Stepwise changes to a minibinder against an RlpA family protein

The target is a septal ring lytic transglycosylase of the RlpA family, from Magnetospirillum aberrantis.

Target sequence: MAVAGLALLSGEIQAGEVARATWYGGAYAGRPTASGEKFDPWAMTAAHPTLPLGTLVEVRRLTKNSRNGEYHSVVVRINDRMPGKAGRIDLSEGAARALRFRDLGGGPVEITPLKLFADAR

Starting binder, 90 residues: MKKYTKQQKEMYRIYRAIVDQLKFLVEMLGDPDDPGPKPTSESVRDAAEMFLATLALFAQRYGEEAAKETLREFLKEFKKEEKKFRRRRR

Here is the predicted structure of the unmutated complex.
Amino acid sequence: MAVAGLALLSGEIQAGEVARATWYGGAYAGRPTASGEKFDPWAMTAAHPTLPLGTLVEVRRLTKNSRNGEYHSVVVRINDRMPGKAGRIDLSEGAARALRFRDLGGGPVEITPLKLFADAR
Amino acid sequence: MKKYTKQQKEMYRIYRAIVDQLKFLVEMLGDPDDPGPKPTSESVRDAAEMFLATLALFAQRYGEEAAKETLREFLKEFKKEEKKFRRRRR
């Protein structure tokens, strides 16, 4: 169990957490975030229910961009909190735009913390 | 050679993501016809700091030489793509 589970865990966990992404934008500009930073809708940041503030994560879009057929990723810093448990992330408007996600209002993504990936040995 | 380890694939993917989002921010700064709010110098600085943090993280996690070697390979491919784009544009 433990050996087989560890091997599968290592492979699948390294692929990241599947989550539902939304985004928030200019109406929140200048508001304090949970980290104490003021929200900048153009910074590559996100809110997450539980990941430590300051964590860098890759957010990979799980659907192709319909215009060019590509999957897109961004790297964001977690600087805020949102309600809920794992499986949710709320992107800055800038991150959502870079991900080609803004006009869609959201969708499925894969979240891979860069720091936790290294510590997962 | 196209054979990459899992670690090299991760680094390449992340380098691409960070470069693509930097290009996006620069494009938004340079677009005079976009009527909406634009990124600030702070927004661009934050993206650059994330790139530096990612380099430091990969050097710490995978070793400085592995991080540099993979970045070098990524930049080689990026230069090839840029060269093809310029020729097609004329």

All structures here are computed, and every effect comes from comparing predicted interfaces rather than from a measurement.

The first mutant, F24Q+R61Y, ranks about level with the starting design. In binder helix 1, Phe24 lies against target Trp42, Arg97 and Ala98. Gln24 gives up the tryptophan but keeps the other contacts and hydrogen bonds to the backbone of target Gly94 and Ala98, so polar bonds may make up for lost aromatic packing. In helix 2, Tyr61 rests on target Ala118 just as Arg61 does. The starting design remains the current lead.

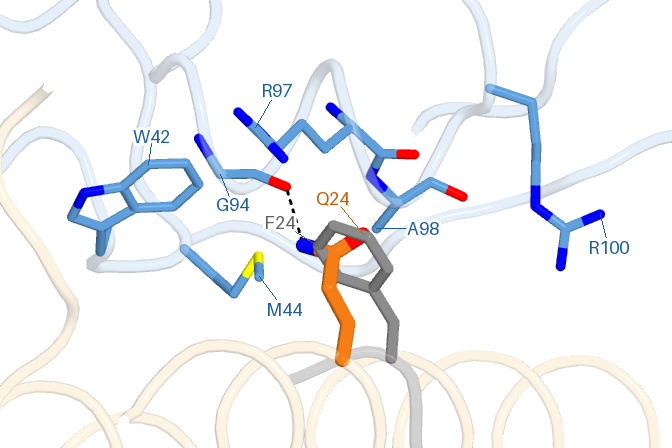
F24Q near target Trp42, Gly94, Arg97 and Ala98, with the old side chain in gray, the new one in orange and target residues in blue. These views use one predicted model apiece and draw its polar contacts as dashes; the discussion ignores those that don't recur across predictions.

Y12A is predicted to bind worse than the current lead and is dropped. Neither tyrosine nor alanine at this helix 1 position holds a steady contact with the target. Elsewhere, the backbone of binder Pro37 gains a hydrogen bond to target Trp42, so the contacts do not explain the decline.

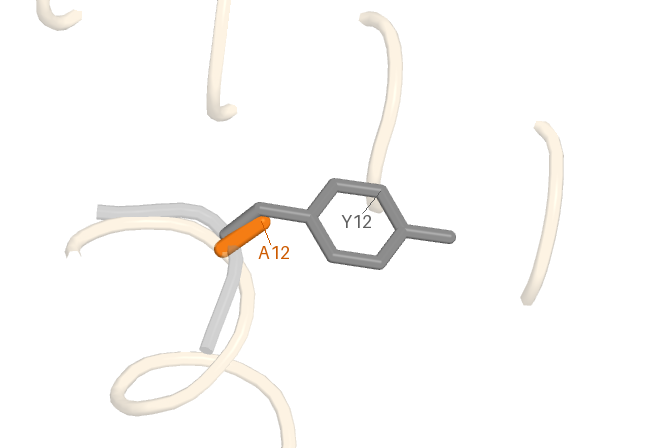
Y12A, with no target residue near enough to be drawn.

With P39H, predicted binding is much weaker. Pro39, in the loop between binder helices 1 and 2, sits against target Trp42, whereas the histidine mutant cannot be placed reliably on the target. Proline both stiffens a loop and offers a nonpolar ring to an aromatic partner, and histidine may upset either role.

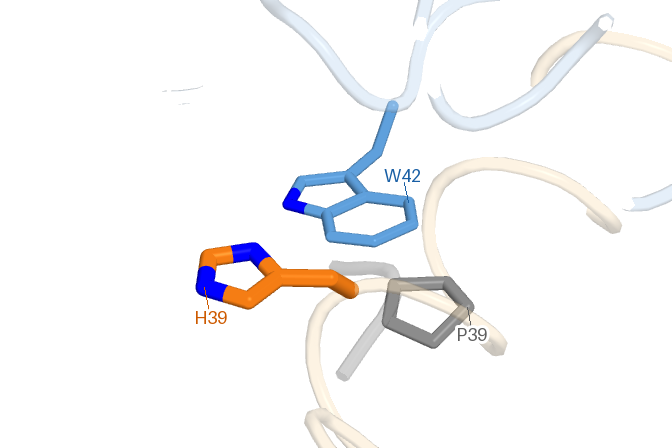
P39H beside target Trp42.

I14K+S43A ranks far lower, with no dependable binding mode. In the current lead, Ile14 of helix 1 packs against target Glu58 and Leu114, while Ser43 of helix 2 hydrogen bonds to target Asp40 and touches Trp42. Lysine brings a charge next to a leucine, and alanine lacks the hydroxyl for the hydrogen bond. Either could be responsible.

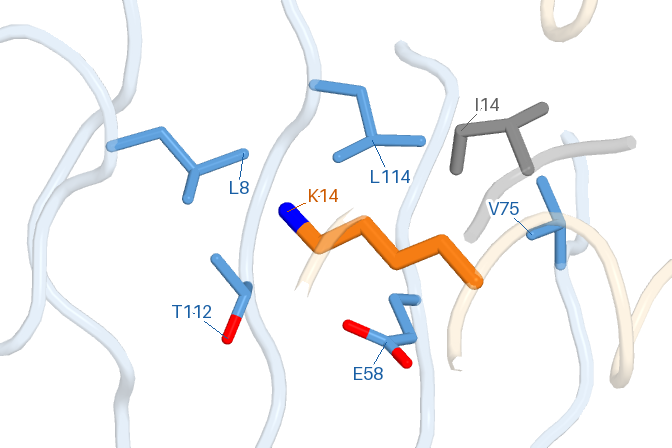
I14K among target Glu58, Val75 and Leu114.

R13Q+S43F is predicted to diminish binding sharply. Binder Arg13, in helix 1, forms a salt bridge with target Glu58, although it also lies near the like charge of target Arg60. Glutamine cannot form that bridge, and phenylalanine at 43 replaces a small hydrogen bond donor with a bulky ring beside target Asp40. The resulting complex is too uncertain to show which matters more.

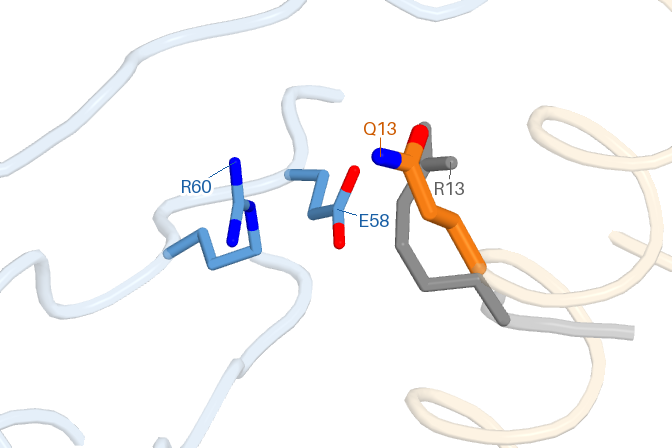
R13Q near target Glu58 and Arg60, with the mutant laid onto the earlier design's pose.

The mutant R13F+Q21N also ranks far below the current lead and finds no convincing position on the target. Phenylalanine removes the charge facing target Glu58. Binder Gln21, further along helix 1, lies against target Met44 and Val74 and hydrogen bonds to the backbone of Val75. Asparagine keeps the amide but is one carbon shorter, so it may not reach that strand. The two effects cannot be separated.

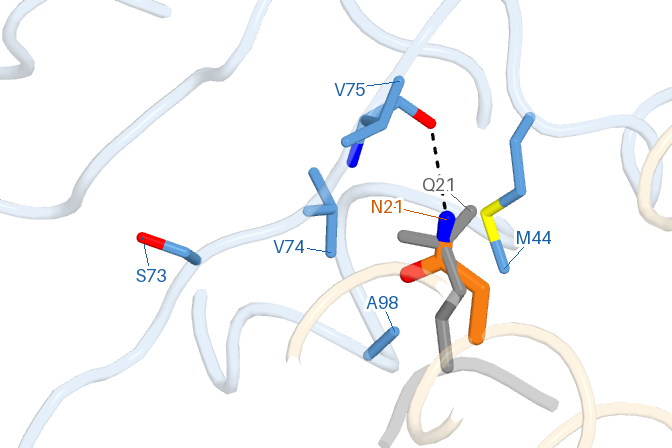
Q21N near target Met44, Val74 and Val75.

For R13Q+K38L, predicted binding is much weaker, again without a trustworthy complex. Lys38 in the binder loop only grazes target Trp42, so the lost bridge from Arg13 to target Glu58 is the likelier cause. Every mutant lacking Arg13 has fallen steeply, though each carries a second change.

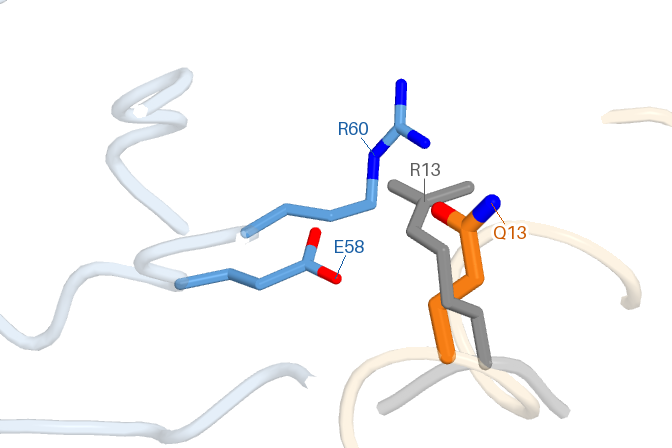
R13Q beside target Glu58 and Arg60, with the mutant superimposed on the earlier design's pose.

I14F is predicted to bind far worse. The packing of binder Ile14 against target Glu58 and Leu114 gives way to an uncertain placement of the whole binder. Since phenylalanine is also nonpolar, this single change suggests that shape matters here, with room for a compact branched chain but perhaps not a broad ring.

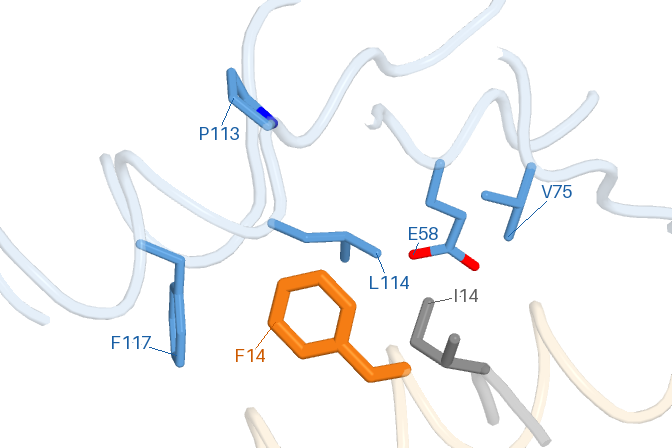
I14F near target Glu58, Val75 and Leu114, with the mutant laid onto the earlier design's pose.

E10Q+L25N ranks much lower and yields no reliable interface. Both positions lie in binder helix 1, where Glu10 only brushes target Phe117 and Leu25 packs against target Met44. Putting a polar amide against that methionine is a plausible cause, but the lost charge at 10 may contribute.

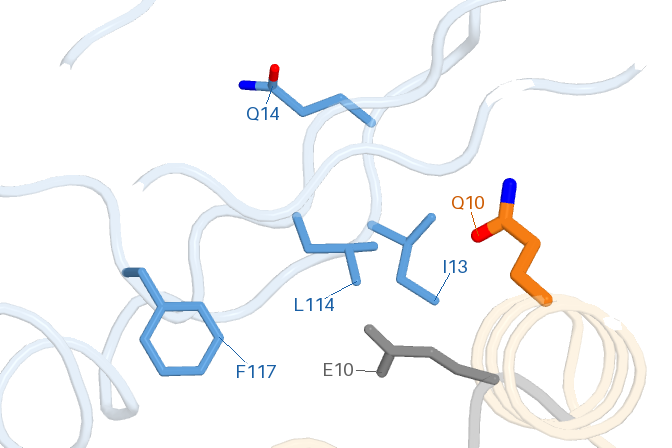
E10Q near target Ile13, Gln14, Leu114 and Phe117.

S43N is predicted to boost binding and becomes the current lead. Like serine, Asn43 hydrogen bonds to target Asp40 and lies against Trp42. Its longer, flat amide may meet those partners with better geometry, though the contacts alone do not show why it gains. The improvement comes even as binder Asp46 loses its salt bridge to target Arg77.

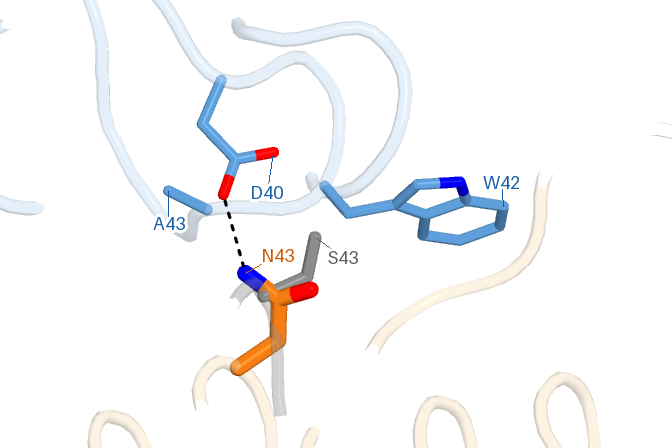
S43N beside target Asp40, Trp42 and Ala43.

P39H+L57K is predicted to bind much worse than the new lead, and its placement is unreliable. It removes the binder proline from target Trp42 and replaces Leu57 of helix 2, which rests on target Leu114 and Lys115. Lysine there could be repelled by Lys115, but P39H alone has already produced a similar fall, so little can be concluded about position 57.

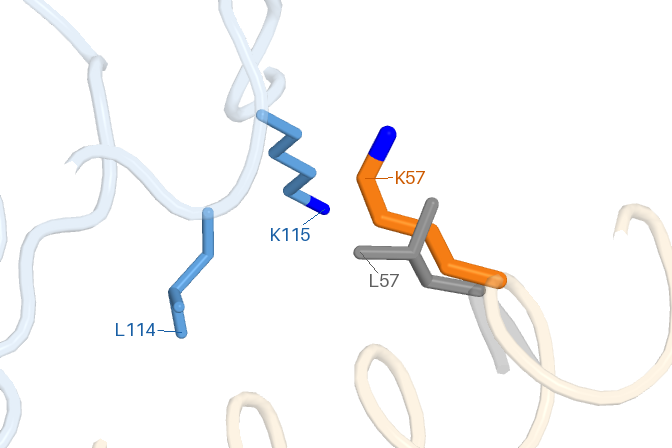
L57K next to target Leu114 and Lys115, with the mutant overlaid on the earlier design's pose.

D46N leaves predicted binding essentially unchanged and is not kept. In the current lead, Asp46 of helix 2 has no lasting target contact, and Asn46 makes none either, which suggests that the charge is dispensable. Binder Gln21 loses its packing against target Val74 without evident cost.

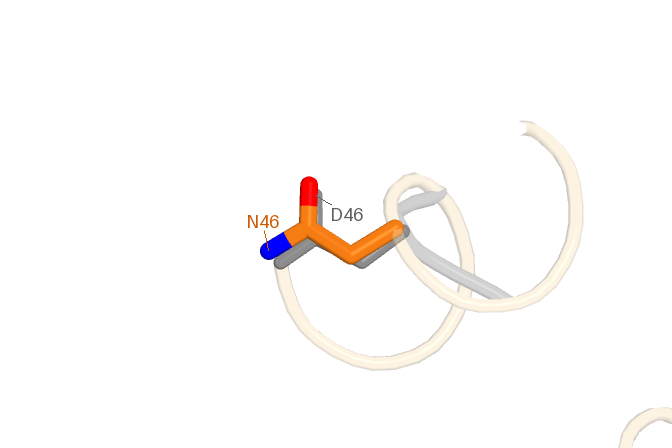
D46N, with no target residue within drawing range.

K6L+L25F ranks lower than the current lead. Lys6, early in binder helix 1, touches target Ile13, and Leu6 does not maintain that contact. Phe25 meets the same target residues as Leu25, namely Trp42 and Met44. The cost may come from the lost contact at 6 or from a poorer fit of the larger ring at 25.

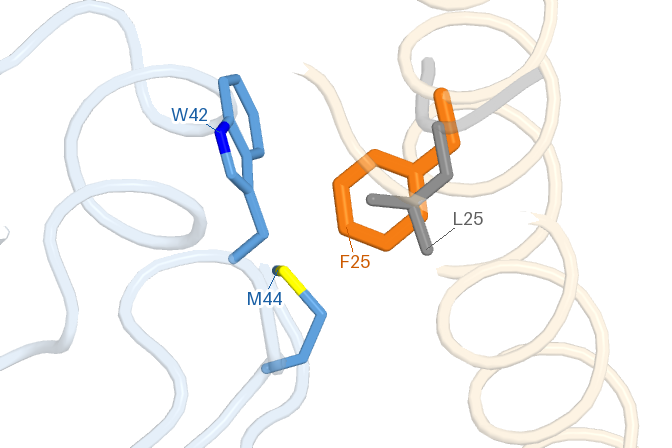
L25F against target Trp42 and Met44.

Predicted binding is far weaker for I14N+A17E, which has no well-defined pose. In the current lead, binder Ile14 contacts target Glu58, Val75 and Leu114, and Ala17, a helical turn away, sits against target Ser73. Asparagine makes a largely nonpolar contact polar, while glutamate adds bulk and charge where a methyl group fits. Either change could push helix 1 off the target strands.

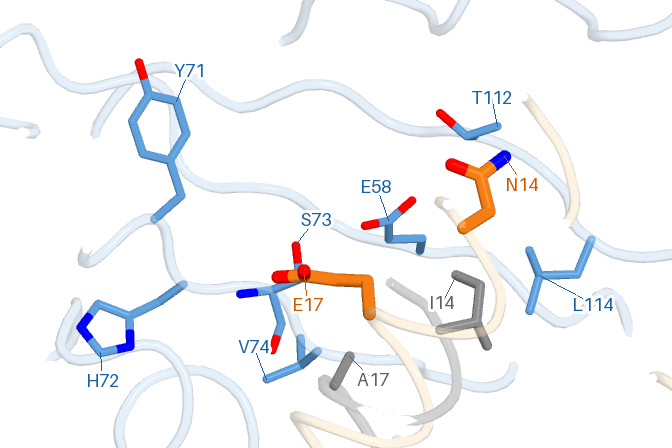
I14N+A17E near target Glu58, Ser73, Val74 and Leu114, with the mutant laid onto the earlier design's pose.

Y12A+D20N ranks higher, and both changes join S43N in the current lead. Neither helix 1 position touches the target steadily before or after, so the contacts offer no explanation. Y12A alone ranks lower in the starting design, which hints that removing the charge at 20 helps. However, D20N is not tested alone, and Asn43 is now present too.

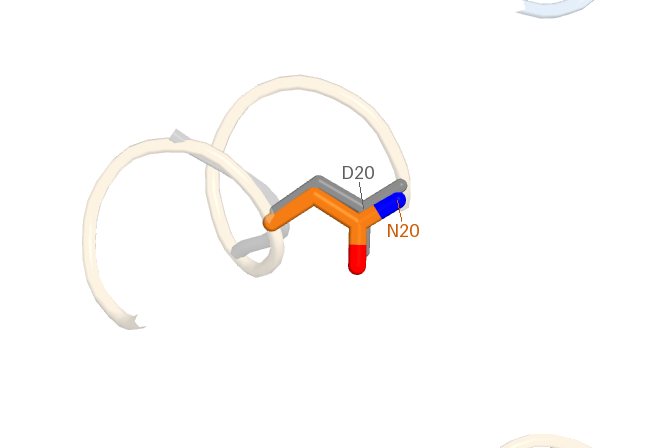
D20N, with no target residue close enough to appear.

A47V+L57I is predicted to bind better and is carried forward. In the lead it is made from, neither of these helix 2 positions has a steady target contact, the earlier packing of Leu57 having lapsed. Val47 now lightly touches target Met44, and Ile57 packs against target Leu114 and Lys115. Binder Phe24 also gains contact with Met44, while binder Arg61 hydrogen bonds to the backbone of Leu114 and lies against Leu116. The branched nonpolar side chains may seat the helices more snugly, but neither change can be credited separately.

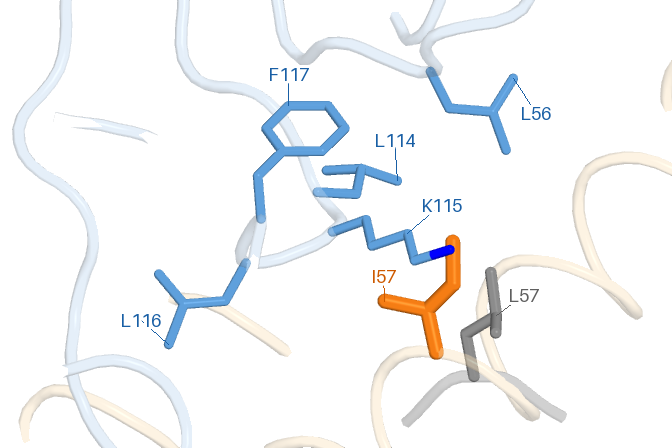
L57I near target Leu56, Leu114, Lys115 and Leu116.

The best design overall is Y12A+D20N+S43N+A47V+L57I. It ranks far higher than the starting binder, and its interface is predicted with confidence.

Final sequence: MKKYTKQQKEMARIYRAIVNQLKFLVEMLGDPDDPGPKPTSENVRDVAEMFLATLAIFAQRYGEEAAKETLREFLKEFKKEEKKFRRRRR

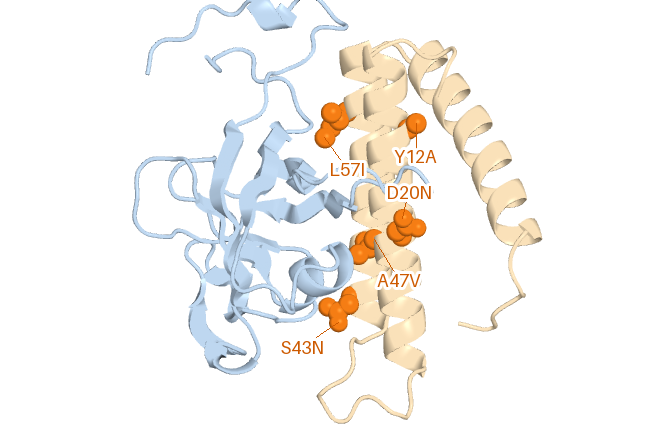
The final complex, with the target in pale blue, the binder in pale orange and side chains that differ from the start as orange spheres.

The predictions favor a binder that covers target Trp42 and Met44 with nonpolar side chains, here Phe24, Leu25, Met28 and the loop residue Pro39. Glutamine appears tolerated at 24, at least alongside Tyr61. At the edge of this patch, position 43 does best among the residues tried as asparagine, hydrogen bonded to target Asp40, and binder Asp34 pairs with target Arg97.

Along the target strands, the favored arrangement has a positive charge at binder position 13 facing Glu58, isoleucine at 14 against Glu58 and Leu114, a small residue at 17 against Ser73, and glutamine at 21 reaching the backbone of Val75. Binder Ile18 and Met50 add nonpolar cover over Val75. The target loop from Leu114 to Leu116 is met by a branched nonpolar residue at binder position 57 and by a backbone hydrogen bond from Arg61.

The clearest changes to avoid are histidine at 39 and phenylalanine at 14, each of which alone sharply weakens predicted binding. Removing Arg13, shortening Gln21, placing polar residues at 14, 17 or 25, and losing the hydrogen bond donor at 43 are also disfavored, although that evidence comes only from paired changes.